# Side-chain swaps in an antibody Fv against acylphosphatase

The target was an acylphosphatase from Planctomycetota.

Target sequence: MEKTALKVIFSGRVQGVGFRYNVLSLAGGYRISGYVRNLRDGTVELFAQGDESETEAFINAVCRRMDRYIQDQYRTIVPVEPAIKDFRIKY

Starting Fv, numbered sequentially along each chain: VH: EVQLVESGGGLVQPGGSLRLSCAASGFTLSIYGMHWVRQAPGKGLEWVGWINSGFGKTNYADSVKGRFTISADTSKNTAYLQMNSLRAEDTAVYYCARGDPIDGDYDIGKPEAPYWGQGTLVTVSS VL: DIQMTQSPSSLSASVGDRVTITCRASQDIYYSLAWYQQKPGKAPKLLIYSADSLQSGVPSRFSGSGSGTDFTLTISSLQPEDFATYYCQQYDDPPFTFGQGTKVEIK

All structures and binding outcomes here were computed, not measured.

## 1. Heavy G109K

Heavy G109K was predicted to underperform the starting design, which remained the reference, the best design so far. The glycine, in CDR-H3, had only grazed target Y91, and with lysine the complex could not be modelled reliably. A long, charged side chain may not have fitted, or the loop may have needed glycine's flexibility.

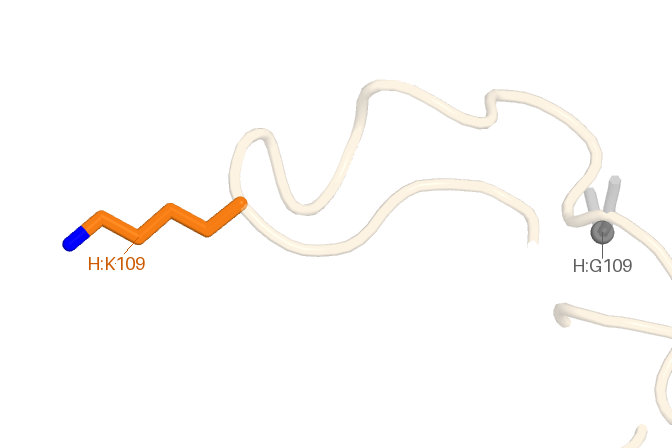
Heavy G109K is laid onto the earlier pose, with the old side chain gray, the new one orange, and no target residue (blue in other close-ups) near enough to draw. Dashes in these pictures mark polar contacts in a single prediction; some don't hold up in repeat predictions, and the text doesn't count them.

## 2. Heavy T58I/light S53R

Heavy T58I/light S53R improved predicted binding, and the variant became the reference. Heavy position 58, in CDR-H2, had no lasting contact with the target before or after. In CDR-L2, light S53 had none either, while its replacement put a positive charge near target R40, ordinarily an unfavorable arrangement. The contacts did not explain the gain, and neither swap could be credited alone.

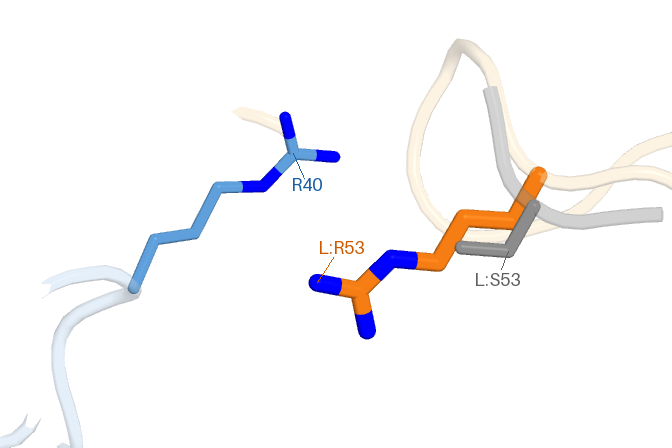
Light S53R is shown with target R40.

## 3. Light Y31L

The complex bearing light Y31L was predicted to be about as tight as the reference, so the tyrosine stayed. Both side chains rested against target R40 from CDR-L1, suggesting that this contact did not require an aromatic ring. Elsewhere, a hydrogen bond from heavy N52 to target Y91 disappeared at no evident cost.

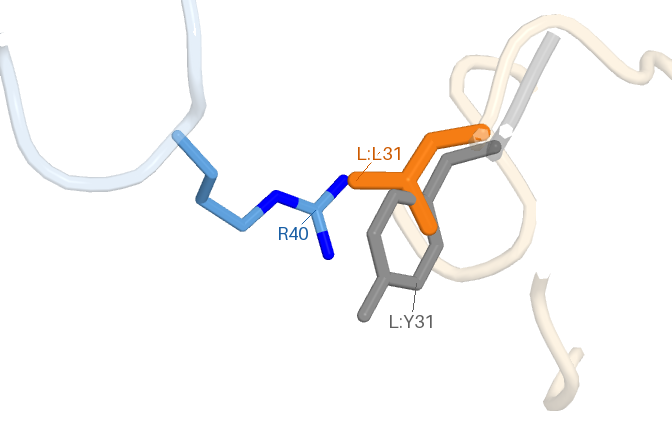
Light Y31L is shown with target R40.

## 4. Light Y30F/R53T

After light Y30F/R53T, the modelled interface was far less stable, and both swaps were dropped. Light Y30, in CDR-L1, had lain against target R37 and L39 and hydrogen-bonded to the backbone of target R40, while light R53 had sat near that same arginine. The variant had no dependable pose. Phenylalanine lacks tyrosine's hydroxyl, making a lost hydrogen bond a plausible cause, but the threonine could also have contributed.

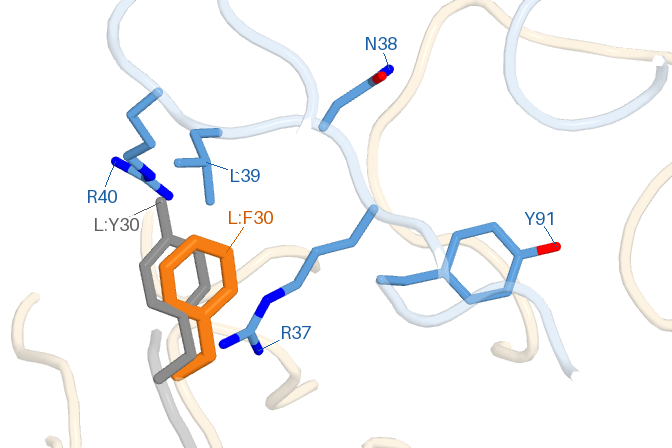
Light Y30F is shown with target R37, N38, L39, R40 and Y91.

## 5. Light Y31W

Light Y31W made for a far worse predicted binder and was discarded. Tyrosine had packed against target R40, whereas tryptophan left the binding geometry uncertain. Since leucine had been tolerated, the larger indole ring was perhaps too bulky for the space.

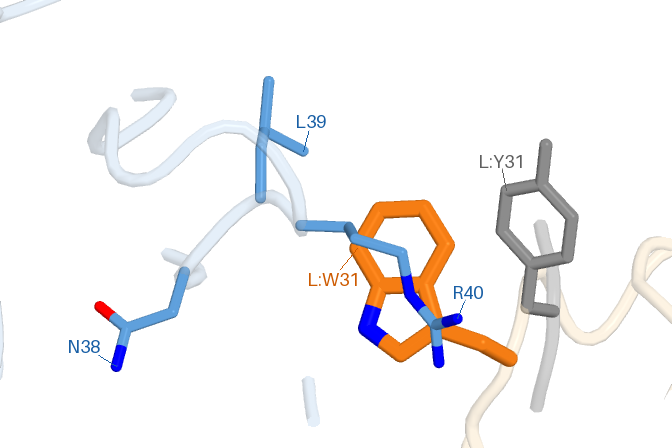
Light Y31W is shown with target N38, L39 and R40.

## 6. Heavy K57L

The binding prediction for heavy K57L was a gain, and the swap joined the reference. The CDR-H2 lysine had made no persistent contact, while leucine brushed target L24, I89 and Y91. A nonpolar side chain plausibly suited this hydrophobic patch better than a charged one.

Other contacts shifted too, so the benefit may have been partly indirect. Light D92 gained a backbone-to-backbone hydrogen bond with target Y91, heavy N52 lost its hydrogen bond to that residue, and heavy F55 stopped packing against target L24.

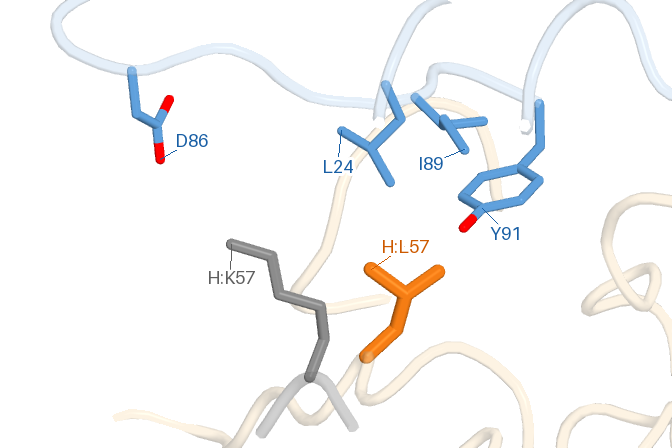
Heavy K57L is shown with target L24, D86, I89 and Y91.

## 7. Light S50R

Light S50R was computed to underperform the reference and was not kept. The CDR-L2 serine had hydrogen-bonded to target R40 through both backbone and side chain. Arginine preserved the backbone bond but traded the other for one to the backbone of target Y91. Extra bulk and positive charge beside target R40 may have made that a poor exchange.

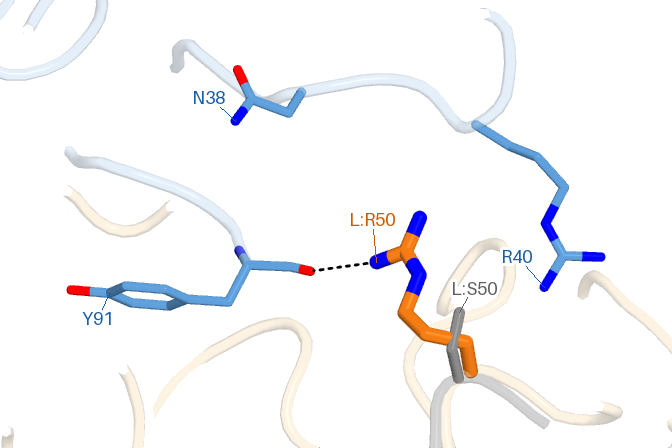
Light S50R is shown with target N38, R40 and Y91.

## 8. Light R53Y

With light R53Y, predicted binding was essentially untouched, and the reference kept its arginine. Tyrosine replaced the like-charge pairing with packing against target R40, but light S50 lost its side-chain hydrogen bond to that residue. These effects may have cancelled, or the position may simply have mattered little.

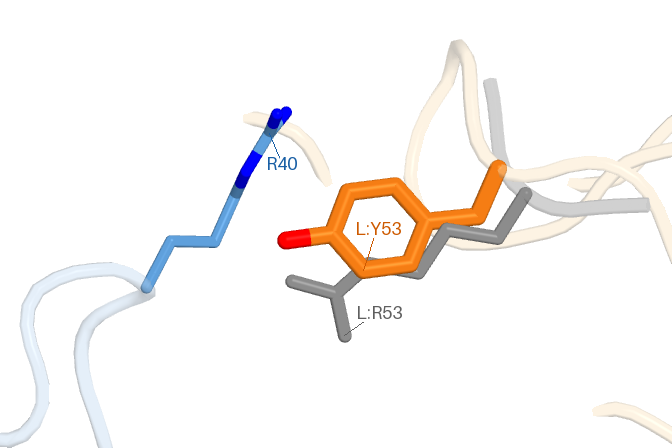
Light R53Y is shown with target R40.

## 9. Light Y30E

The complex bearing light Y30E was expected to be far looser than the reference, and the swap was rejected. Tyrosine had spread across target R37, L39 and R40 while hydrogen-bonding to the R40 backbone. The glutamate variant could not be placed with confidence. Although an acid might seem well matched to these arginines, charge apparently could not substitute for the ring and its hydroxyl.

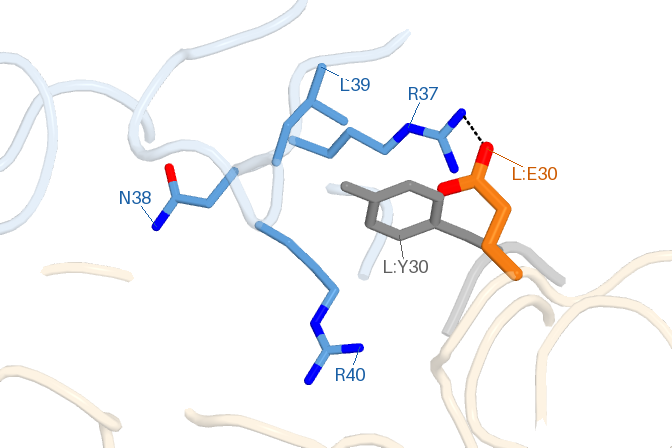
Light Y30E is shown with target R37, N38, L39 and R40.

## 10. Heavy D107S

After heavy D107S, the modelled interface was about as stable as before, and the reference stood. The CDR-H3 aspartate had packed against target G18, hydrogen-bonded to the backbone of target F19 and R20, and formed a salt bridge with R20. Serine held none of these contacts, although heavy Y106 gained packing against target V17. That may have compensated, or the aspartate's bonds may barely have repaid the cost of shedding its surrounding water.

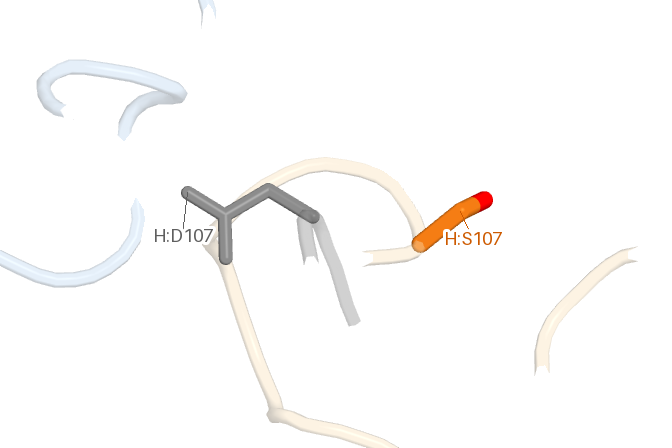
Heavy D107S is shown with the old binder laid onto the new pose and no target residue near enough to draw.

## 11. Light D52Q

Light D52Q made for a much poorer predicted binder and was set aside. The CDR-L2 aspartate had formed a salt bridge with target R40, and the longer, neutral glutamine yielded no trustworthy pose. This pointed to a need for negative charge here, though the change in length could also have mattered.

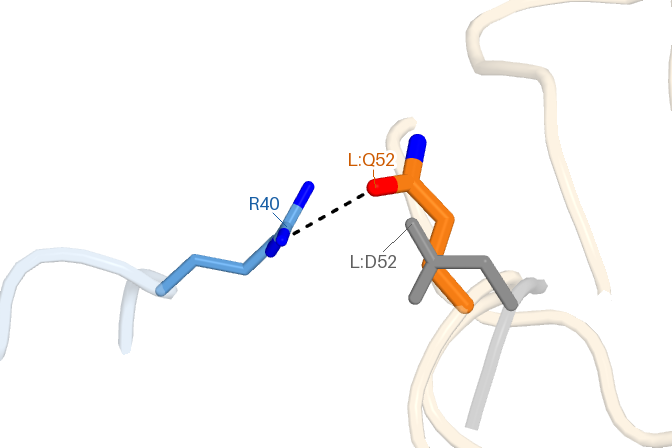
Light D52Q is shown with target R40.

## 12. Light Y31Q

The binding prediction for light Y31Q was a loss, so tyrosine again stayed. Glutamine hydrogen-bonded to target R40 instead of packing against it. Light R53 picked up packing on that arginine, but light S50 lost a hydrogen bond to it, and heavy D107 no longer packed against target G18. Taken with leucine and tryptophan, this suggested that light position 31 preferred a moderately sized nonpolar surface to a polar contact.

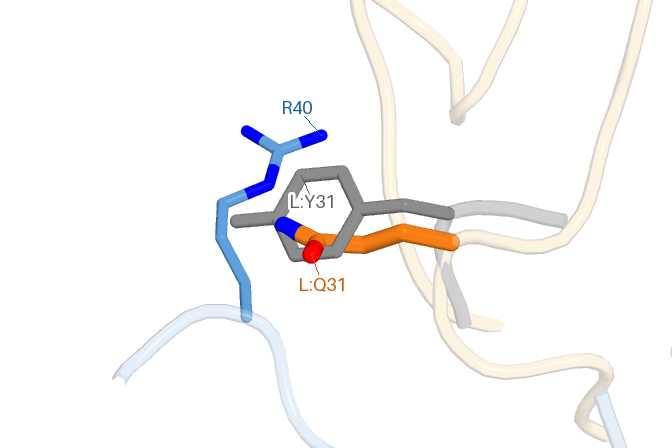
Light Y31Q is shown with target R40.

## 13. Light Y30R

Light Y30R was predicted to fall far short of the reference and was dropped. Without the tyrosine's contacts to target R37, L39 and R40, no convincing complex emerged. Repulsion from the target's arginines was possible, but glutamate had also fared very badly, so loss of the tyrosine was the simpler explanation.

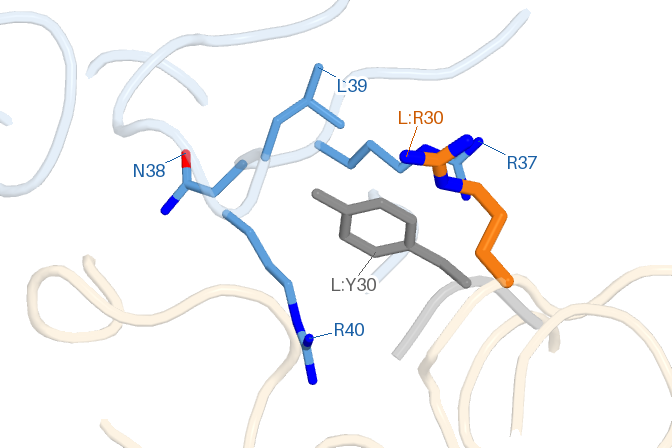
Light Y30R is shown with target R37, N38, L39 and R40.

## 14. Light D93E

With light D93E, predicted binding improved, and the variant became the reference. The CDR-L3 aspartate had packed against target R88 and formed a salt bridge with it. Glutamate kept both interactions and added a salt bridge to target K90. Its extra methylene presumably let the same charge reach both basic residues.

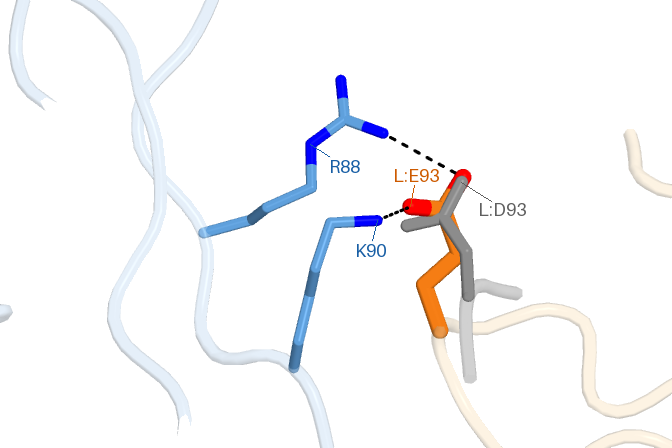
Light D93E is shown with target R88 and K90.

## 15. Light Y31A

The complex bearing light Y31A was computed to be far looser than the reference, and the swap was discarded. Alanine scarcely reached target R40, against which tyrosine had rested. A methyl group was probably too small to supply the packing that tyrosine or leucine offered.

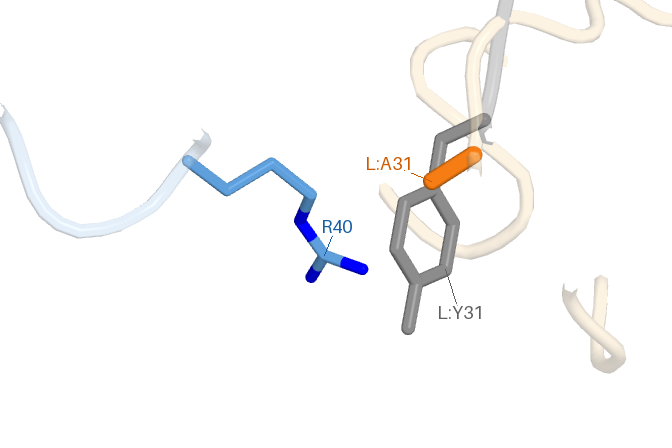
Light Y31A is shown with target R40.

## 16. Heavy I102P

After heavy I102P, the modelled interface was far more stable, and the swap entered the reference. The CDR-H3 isoleucine had made only glancing contact with target R20, and proline had no consistent contact at all. Heavy L57 gained packing against target Y21, while heavy I108 lost its packing against target I89 and Y91. These shifts did not readily explain so large a gain. Proline restricts the backbone and may have favored a loop shape suited to the target.

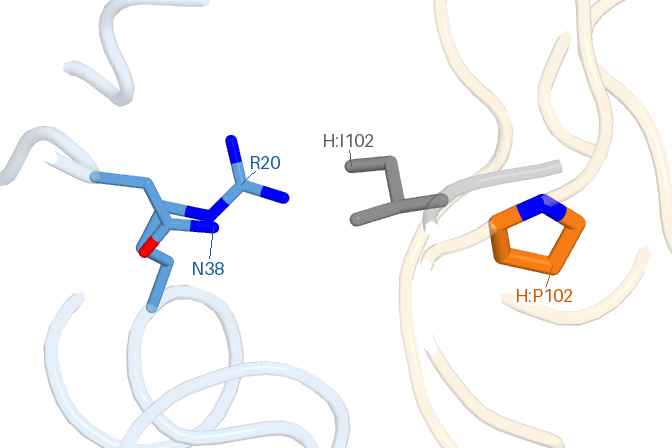
Heavy I102P is shown with target R20 and N38.

## 17. Light F96L

Light F96L made for a worse predicted binder and was not adopted. The CDR-L3 phenylalanine had packed against target Y91, a contact that leucine did not sustain. The reach and flat face of the aromatic ring probably mattered here.

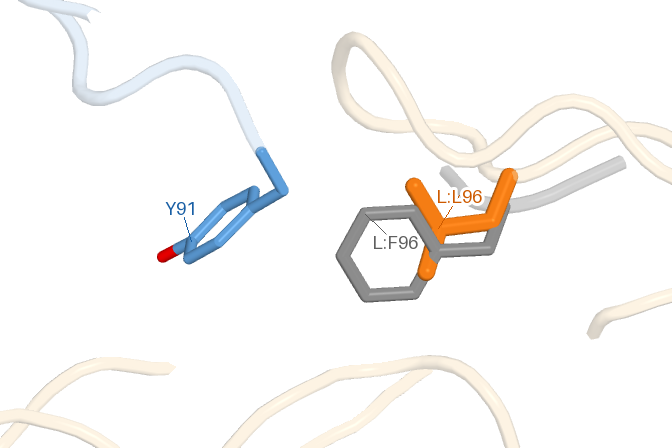
Light F96L is shown with target Y91.

## The final design

The best design was variant 16, carrying heavy K57L/T58I/I102P and light S53R/D93E. It was predicted to bind far better than the starting Fv, and its interface was modelled with confidence.

Final sequence: VH: EVQLVESGGGLVQPGGSLRLSCAASGFTLSIYGMHWVRQAPGKGLEWVGWINSGFGLINYADSVKGRFTISADTSKNTAYLQMNSLRAEDTAVYYCARGDPPDGDYDIGKPEAPYWGQGTLVTVSS VL: DIQMTQSPSSLSASVGDRVTITCRASQDIYYSLAWYQQKPGKAPKLLIYSADRLQSGVPSRFSGSGSGTDFTLTISSLQPEDFATYYCQQYDEPPFTFGQGTKVEIK

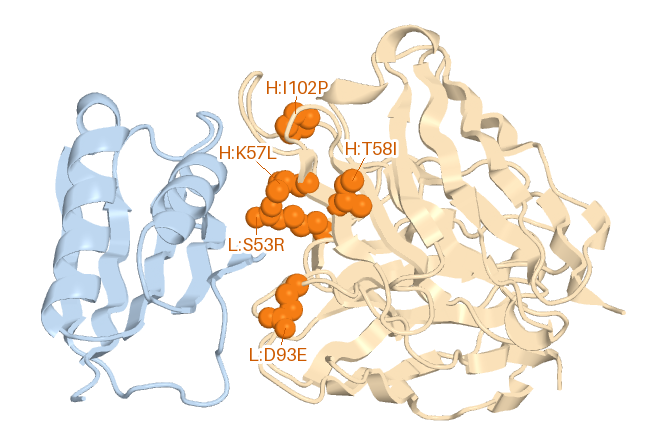
The whole final complex is shown with the target pale blue, the binder pale orange and the side chains that differ from the start as orange spheres.

## What this target wants from a binder

The predictions favored acids facing the target's basic residues: light D52 at target R40, light D92 (never varied) at target R37 and K90, and the longer glutamate at light 93 spanning target R88 and K90. They also favored packing around target R40, with tyrosine at light 30 and tyrosine or leucine at light 31.

Against target Y91, phenylalanine was preferred to leucine at light 96. Heavy W50, heavy P111 and light Y91 also packed there, though none was varied. Near target Y21, the models favored nonpolar leucine at heavy 57, alongside heavy F55 and I108. Proline at heavy 102 gave the largest predicted gain, possibly through loop shape, whereas the well-connected heavy D107 could become serine with little effect.

The predictions argued against a charged residue at light 30, a tiny, oversized or polar amide side chain at light 31, and neutralizing light D52. They likewise disfavored long, basic side chains in place of the small light S50 and heavy G109.